# Antibody Fv substitutions against a bacterial N-acetyltransferase domain-containing protein

The target is a bacterial N-acetyltransferase domain-containing protein.

Target sequence: MNYKIIRLTDNPALKEQAAQWFHEKWNIPLAAYMESMEACLTDKSPVPQWYLAIENNRIIGGLGVIENDFHNRKDLTPNVCAVYIEQDKRGNGIAGALLDYVCADMKEKGIDALYLLTDHTAFYERYGWEFFCMVQGDGEPELSRMYVHRG

Starting Fv, with heavy chain (HC) and light chain (LC) each numbered sequentially: VH: QVQLPESGPRLVKPSETLSLTCSVSGESINSSDNYWTWIRQHPGKGLEWIGNIHYSGYTEYSPSLKTRLTISIDTSKNQFYLRLNSATAADTAVYYCARLYFKTISWRLVYYKMDVWGQGTTVTVSS VL: DIVMTQSPLSLPVTPGEPASISCRSSQSLVTAGGNNFLDWYLQKPGQSPQLLIYLASNRDSGVPDRFSGSGSGTYFTLKISRVEAEDVGVYYCMQSLRTPWTFGQGTKVEIK

Modelled complex:
């Protein structure tokens, strides 16, 4: 596997391509990704930040770090979101590499704890994340699982 | 109650610009949770999506119309607009504006609802 | 473009009778998040379209419970358990997964 992990802040020309890619995977409105990515490029804050795995000019994976991933625990911040690996690239450790890169990048910026909402029960543990608590997603009747990674 | 009356010329000559206004009442167009949408319906047939605009100015256009199409928004007037250059007879249709409401409920769950439509305005492109 | 194909295109019904309309998409309409981005609309004679079902199976507010949607991936169904006279019109499915958003051809439901 010959791919690179990059930050959007270091690669501003990729903003539109990245926003479109995430939109295609999750169908969250394109405008929402564009707004977050514009904030990533113009704010001096380490959050929001967006990360991509790129092979031969193709985005093959990515994730974001945002202040809050639409849940009631505003104190559990920042949040890793939108973790996605292209189906043909799964099973090659790319998700783990992205998560490790993000944890290291955020720790360098003074952020020692990251939180992640997921319905998975055995996936993120393999990458050093621990179940933390249940939280209420905005407008959802059921609780969601929140994981933490402490650096 | 949110209402979306369309207005503009009902007859457009070929090669001229088709221009329509959608006036939003009962809600501010300046909402991060809405796309403002144009849809058209050709005589005797089905519906065609034209494009969307977000209050921030971000647009999405039908690829078949993109080279002739501009959708714009004026938040101070609570209006959004359709401009289709170089009109042809194929552009004859009933034109609707619609609100596309979306809500991101969690990272895994978003929904879209095109739940408010205008009454429609017929535009004929004829020499 | 994602092509949406409805069947039947014309559906004459007797009041009180059930009705069923299918919609097939040329590509899967499900995302990584598990939602199917398929809506159903009714356009009554002389009116603009009105939303019936969003995300394949959710009734919009105020839509009678005789309307139900089901399906996943590339095949979806709208059912009316007991057709009423007010249900006549043209029914459209629409996908909102990929631009351009596309509609089926429409199914005209009318009293025979």

All structures and effects here come from computational prediction, and none has been confirmed by experiment.

## 1. LC G33D

The predicted effect of LC G33D, in CDR-L1, is negative. The glycine only grazes target W26, and with aspartate in its place the complex cannot be modelled with confidence. A carboxylate may be poorly suited to the edge of an indole ring, but there are no reliable contacts to confirm this. The starting Fv remains the parent sequence.

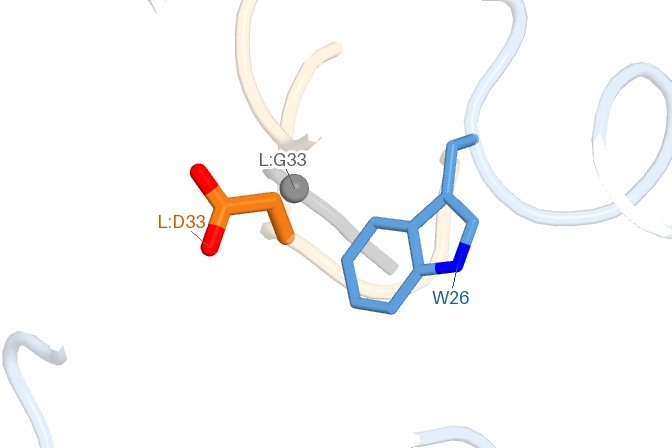
LC G33D beside target W26, with the old residue in gray, the new one in orange and the target in blue. Here and below, any dashes link polar atoms that lie close in one sampled model; the text follows the consensus of the predictions, so the two can differ.

## 2. LC G33S

LC G33S scores about level with the parent sequence. Serine rests against target W26 more fully than glycine does. In CDR-H3, HC W107 gains contacts with target I66 and F70, while HC I105 leaves target G139 and HC S106 loses its hydrogen bond to target E140. These gains and losses may cancel, and the glycine is kept.

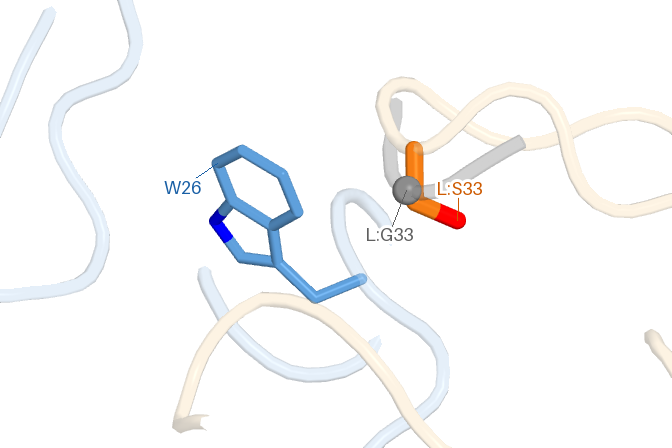
LC G33S with target W26.

## 3. HC S56F

The calculation disfavors HC S56F, in CDR-H2. The serine makes only glancing contact with E35 on a target helix, and the phenylalanine design has no dependable placement on the target. One possible reason is that a bulky, nonpolar ring fits badly beside this acidic residue. The substitution is dropped.

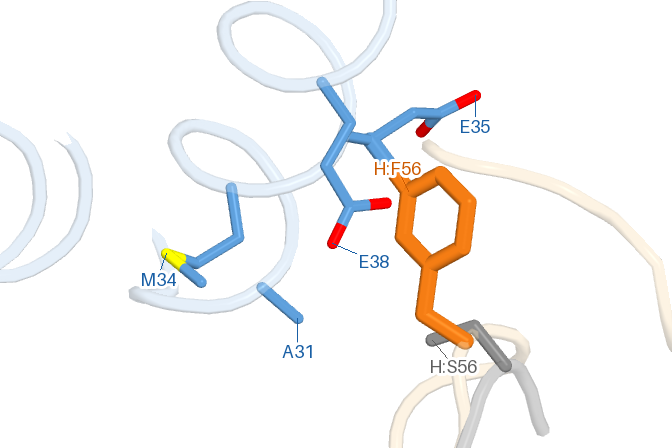
HC S56F with target A31, M34, E35 and E38.

## 4. LC S96G

LC S96G, in CDR-L3, scores below the parent sequence. The serine hydrogen-bonds to target N27 through its backbone, which glycine could in principle also do, yet the modelled complex becomes uncertain. The extra flexibility of glycine may loosen the loop shape that presents this bond. Serine stays.

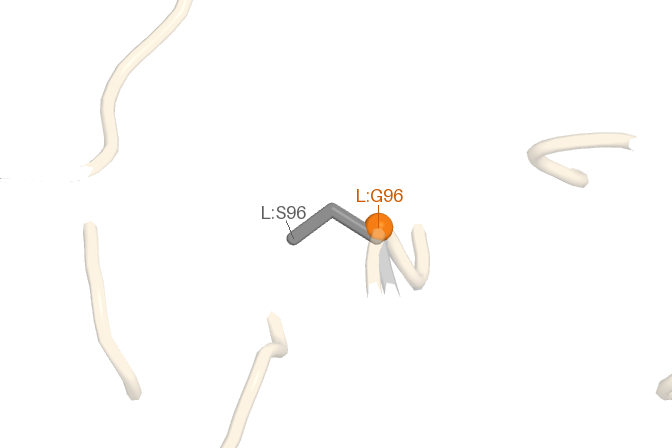
LC S96G, with the variant laid onto the pose of the parent sequence.

## 5. LC A32M

For LC A32M, in CDR-L1, the predicted effect is negative. Alanine sits against target W26 and Y84 and shares a backbone-to-backbone hydrogen bond with target K25. The methionine design gives no trustworthy arrangement of the complex. A site this close to the target backbone and two aromatic rings plausibly has room for little more than a methyl group, and alanine is retained.

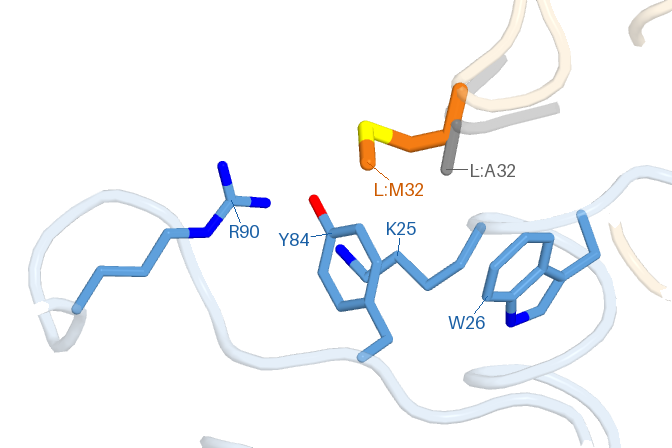
LC A32M among target K25, W26, Y84 and R90.

## 6. HC S106F

HC S106F, in CDR-H3, scores far below the parent sequence. Serine donates a hydrogen bond to target E140, whereas the phenylalanine side chain is much larger and has no donor. The prediction does not settle on a binding geometry, so the cost of bulk cannot be separated here from that of the missing hydroxyl. The design is set aside.

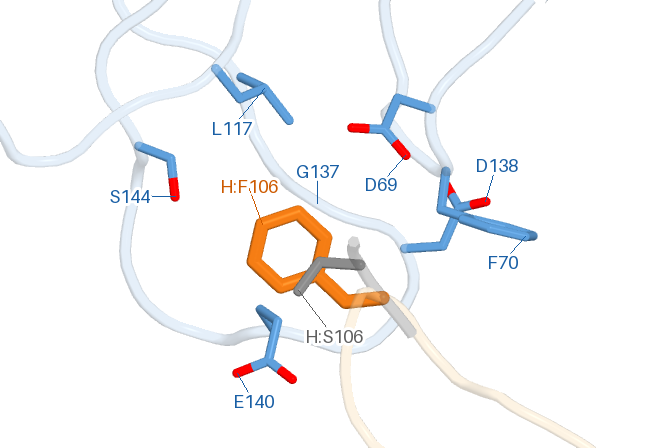
HC S106F with target residues including D69, F70, D138 and E140.

## 7. HC S106Y

HC S106Y is disfavored by the calculation. Tyrosine has a hydroxyl, but holds it much farther from the backbone than the serine that bonds to target E140, and again no reliable complex emerges. Design 2 loses that bond with no net penalty, so size is the likelier problem for both aromatic residues. HC S106 is kept.

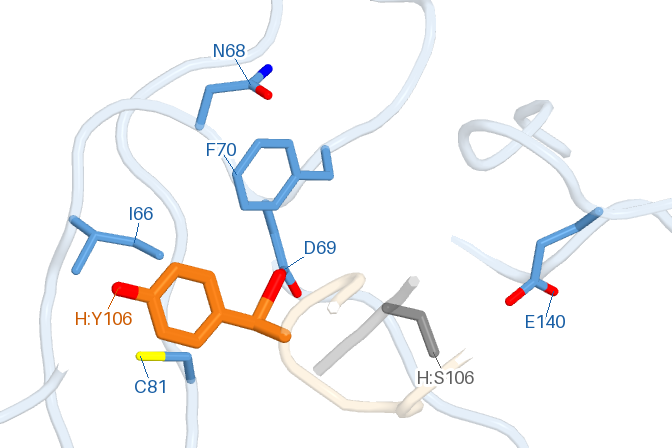
HC S106Y with target residues including I66, D69, F70, C81 and E140.

## 8. HC R108S

The predicted effect of HC R108S, in CDR-H3, is large and positive. Arginine lies against target D119 and forms a salt bridge with it, while serine contacts target W26 instead. The neighboring HC W107 gains contacts with target A32, S36 and I66. Also lost are the contact of HC I105 with target G139, the hydrogen bond from HC S106 to target E140, and the backbone bond between LC A32 and target K25.

A reasonable inference is that the shorter side chain lets the loop seat its tryptophan more fully, and that this burial outweighs the polar interactions given up. Salt bridges can be worth less than they appear, because both charges must shed water to pair. This design becomes the parent sequence.

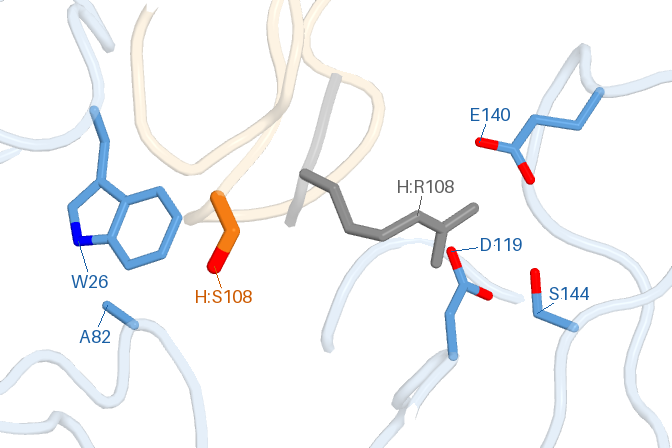
HC R108S with target W26, A82, D119, E140 and S144.

## 9. HC Y58I

HC Y58I, in CDR-H2, scores below the new parent sequence. Tyrosine spans A31 and M34 on a target helix, while isoleucine reaches only A31. The missing methionine contact is the visible difference, although that does not establish it as the cause; a branched side chain may simply sit awkwardly here. Tyrosine is retained.

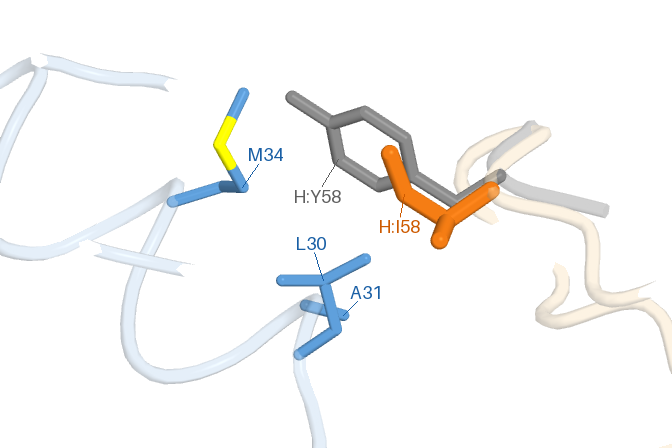
HC Y58I beside target L30, A31 and M34.

## 10. HC V110A

The calculation disfavors HC V110A, in CDR-H3. Both residues touch target I28, and the alanine design even recovers the backbone hydrogen bond between LC A32 and target K25, so the contacts alone do not explain the result. Alanine probably covers less of the nonpolar isoleucine surface. The parent sequence keeps valine.

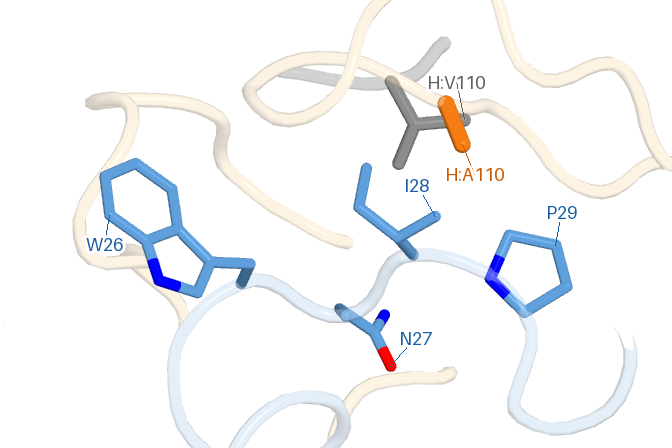
HC V110A with target W26, N27, I28 and P29.

## 11. LC G33V

LC G33V has a negative predicted effect. Valine lies against target W26, which glycine only brushes, and nothing else changes in the contacts. Serine makes the same contact without benefit in design 2, so reaching W26 from here seems to earn little. With aspartate also disfavored, this point in CDR-L1 may accept only very small residues. Glycine stays.

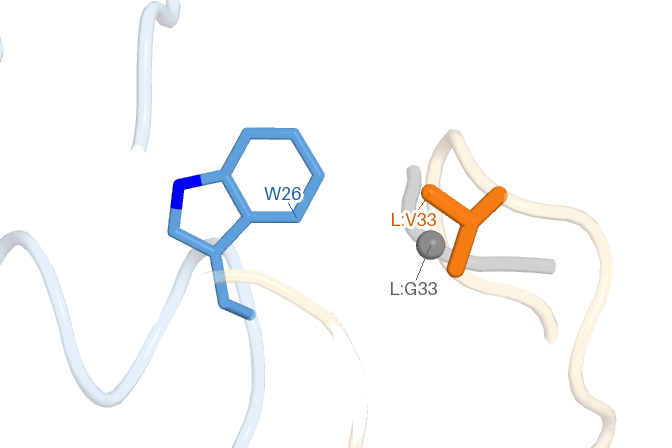
LC G33V next to target W26.

## 12. HC I105H

HC I105H, in CDR-H3, is strongly disfavored. In the parent sequence the isoleucine leans on target E140, and with histidine the position of the antibody becomes uncertain. Histidine could in principle hydrogen-bond to glutamate, so the result suggests that the shape or nonpolar character of isoleucine matters more, perhaps in organizing the loop. The substitution is not carried forward.

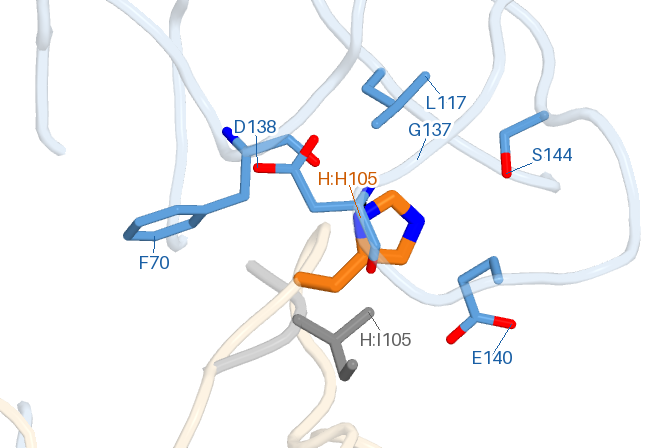
HC I105H with target residues including F70, L117, D138 and E140.

## 13. HC Y58G

The predicted effect of HC Y58G is roughly neutral. Glycine gives up the contacts with target A31 and M34 and makes no lasting ones of its own. In CDR-H3, however, HC K103 gains a hydrogen bond to the backbone of target D138, HC W107 reaches target D69, and HC V110 reaches target N27.

These gains may offset the missing ring, or the ring may contribute little. Either way, losing the M34 contact is not enough by itself to explain design 9. The parent sequence is unchanged.

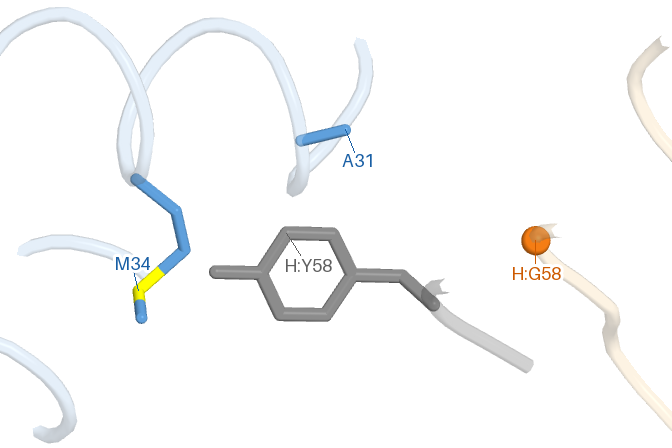
HC Y58G with target A31 and M34.

## 14. HC T104I

HC T104I, in CDR-H3, scores above the parent sequence. Threonine at this stage touches only target F70, while isoleucine keeps that contact and extends to target I28 and P29. Both side chains branch at the beta carbon, but isoleucine has an ethyl group in place of the hydroxyl. That likely preserves the loop shape while better matching a nonpolar patch. The substitution joins HC R108S in the parent sequence.

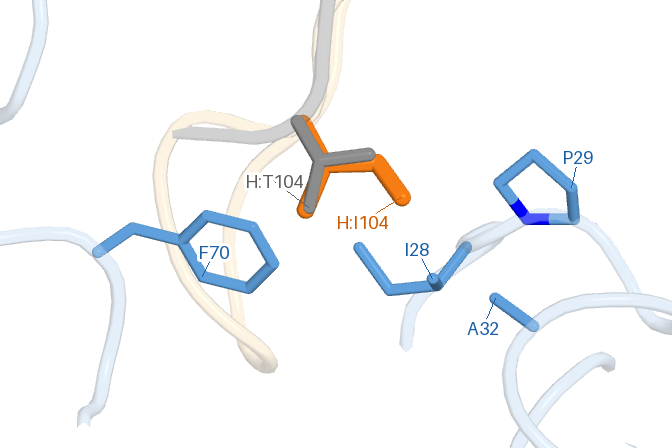
HC T104I with target I28, P29, A32 and F70.

## 15. HC Y111R

HC Y111R, in CDR-H3, is favored by the calculation. Tyrosine has no persistent contact with the target, whereas arginine forms a salt bridge with target E140. HC K103 also gains a hydrogen bond to the backbone of target D138. A long, positive side chain suits this acidic target loop, and it probably helps that no existing contact is sacrificed. The substitution is kept.

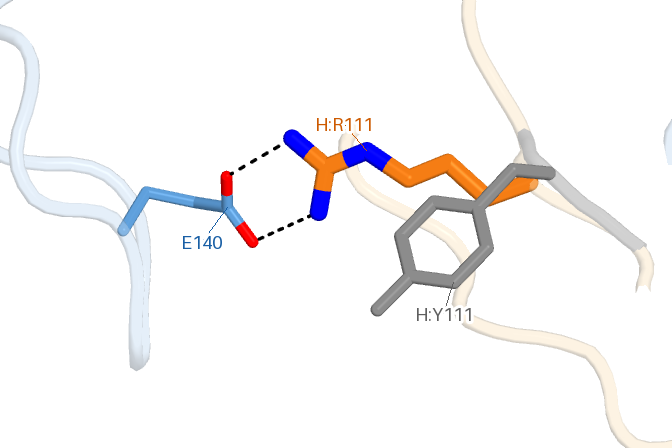
HC Y111R with target E140.

## Final design and what the target wants

The best design is HC T104I + HC R108S + HC Y111R. It scores far above the starting Fv, and its interface is predicted with confidence.

Final sequence: VH: QVQLPESGPRLVKPSETLSLTCSVSGESINSSDNYWTWIRQHPGKGLEWIGNIHYSGYTEYSPSLKTRLTISIDTSKNQFYLRLNSATAADTAVYYCARLYFKIISWSLVRYKMDVWGQGTTVTVSS VL: DIVMTQSPLSLPVTPGEPASISCRSSQSLVTAGGNNFLDWYLQKPGQSPQLLIYLASNRDSGVPDRFSGSGSGTYFTLKISRVEAEDVGVYYCMQSLRTPWTFGQGTKVEIK

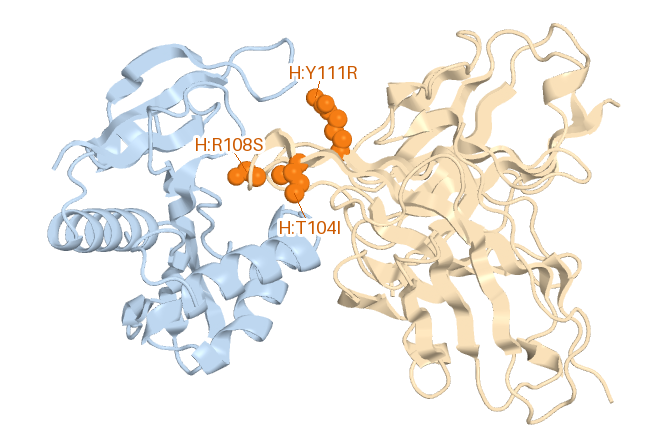
The whole final complex, with the target in pale blue, the binder in pale orange and the side chains that differ from the start as orange spheres.

The predictions favor a CDR-H3 that fills the target's nonpolar surface. HC W107 is its center, lying among target I28, A32, Y33, S36, W50, I66, F70 and C81. Around it they favor branched aliphatic residues: HC I104 on target I28 and F70, HC V110 on target I28, and HC I105 against target E140. The positions flanking the tryptophan do best with small serines among the residues tried, even though HC S108 costs a salt bridge.

Positive charge is favored facing the target's acidic loop. In the final model, HC R111 and HC K103 both pair with target E140, and HC K103 also bonds to the backbone of target D138.

The target stretch from E24 to M34 holds most of the remaining interface. HC Y35, H54, F102 and Y112 and LC T31, F37, L97 and R98 all contact it, although these positions, like HC K103 and W107, are untested by substitution. Near target W26 the predictions favor keeping LC A32 and LC G33 small, and beside target N27 they prefer LC S96 to glycine. HC Y58 tolerates glycine but not isoleucine.

The predictions weigh most heavily against phenylalanine at HC 106 and histidine at HC 105. They also disfavor tyrosine at HC 106, alanine at HC 110, phenylalanine at HC 56, methionine at LC 32, and aspartate or valine at LC 33.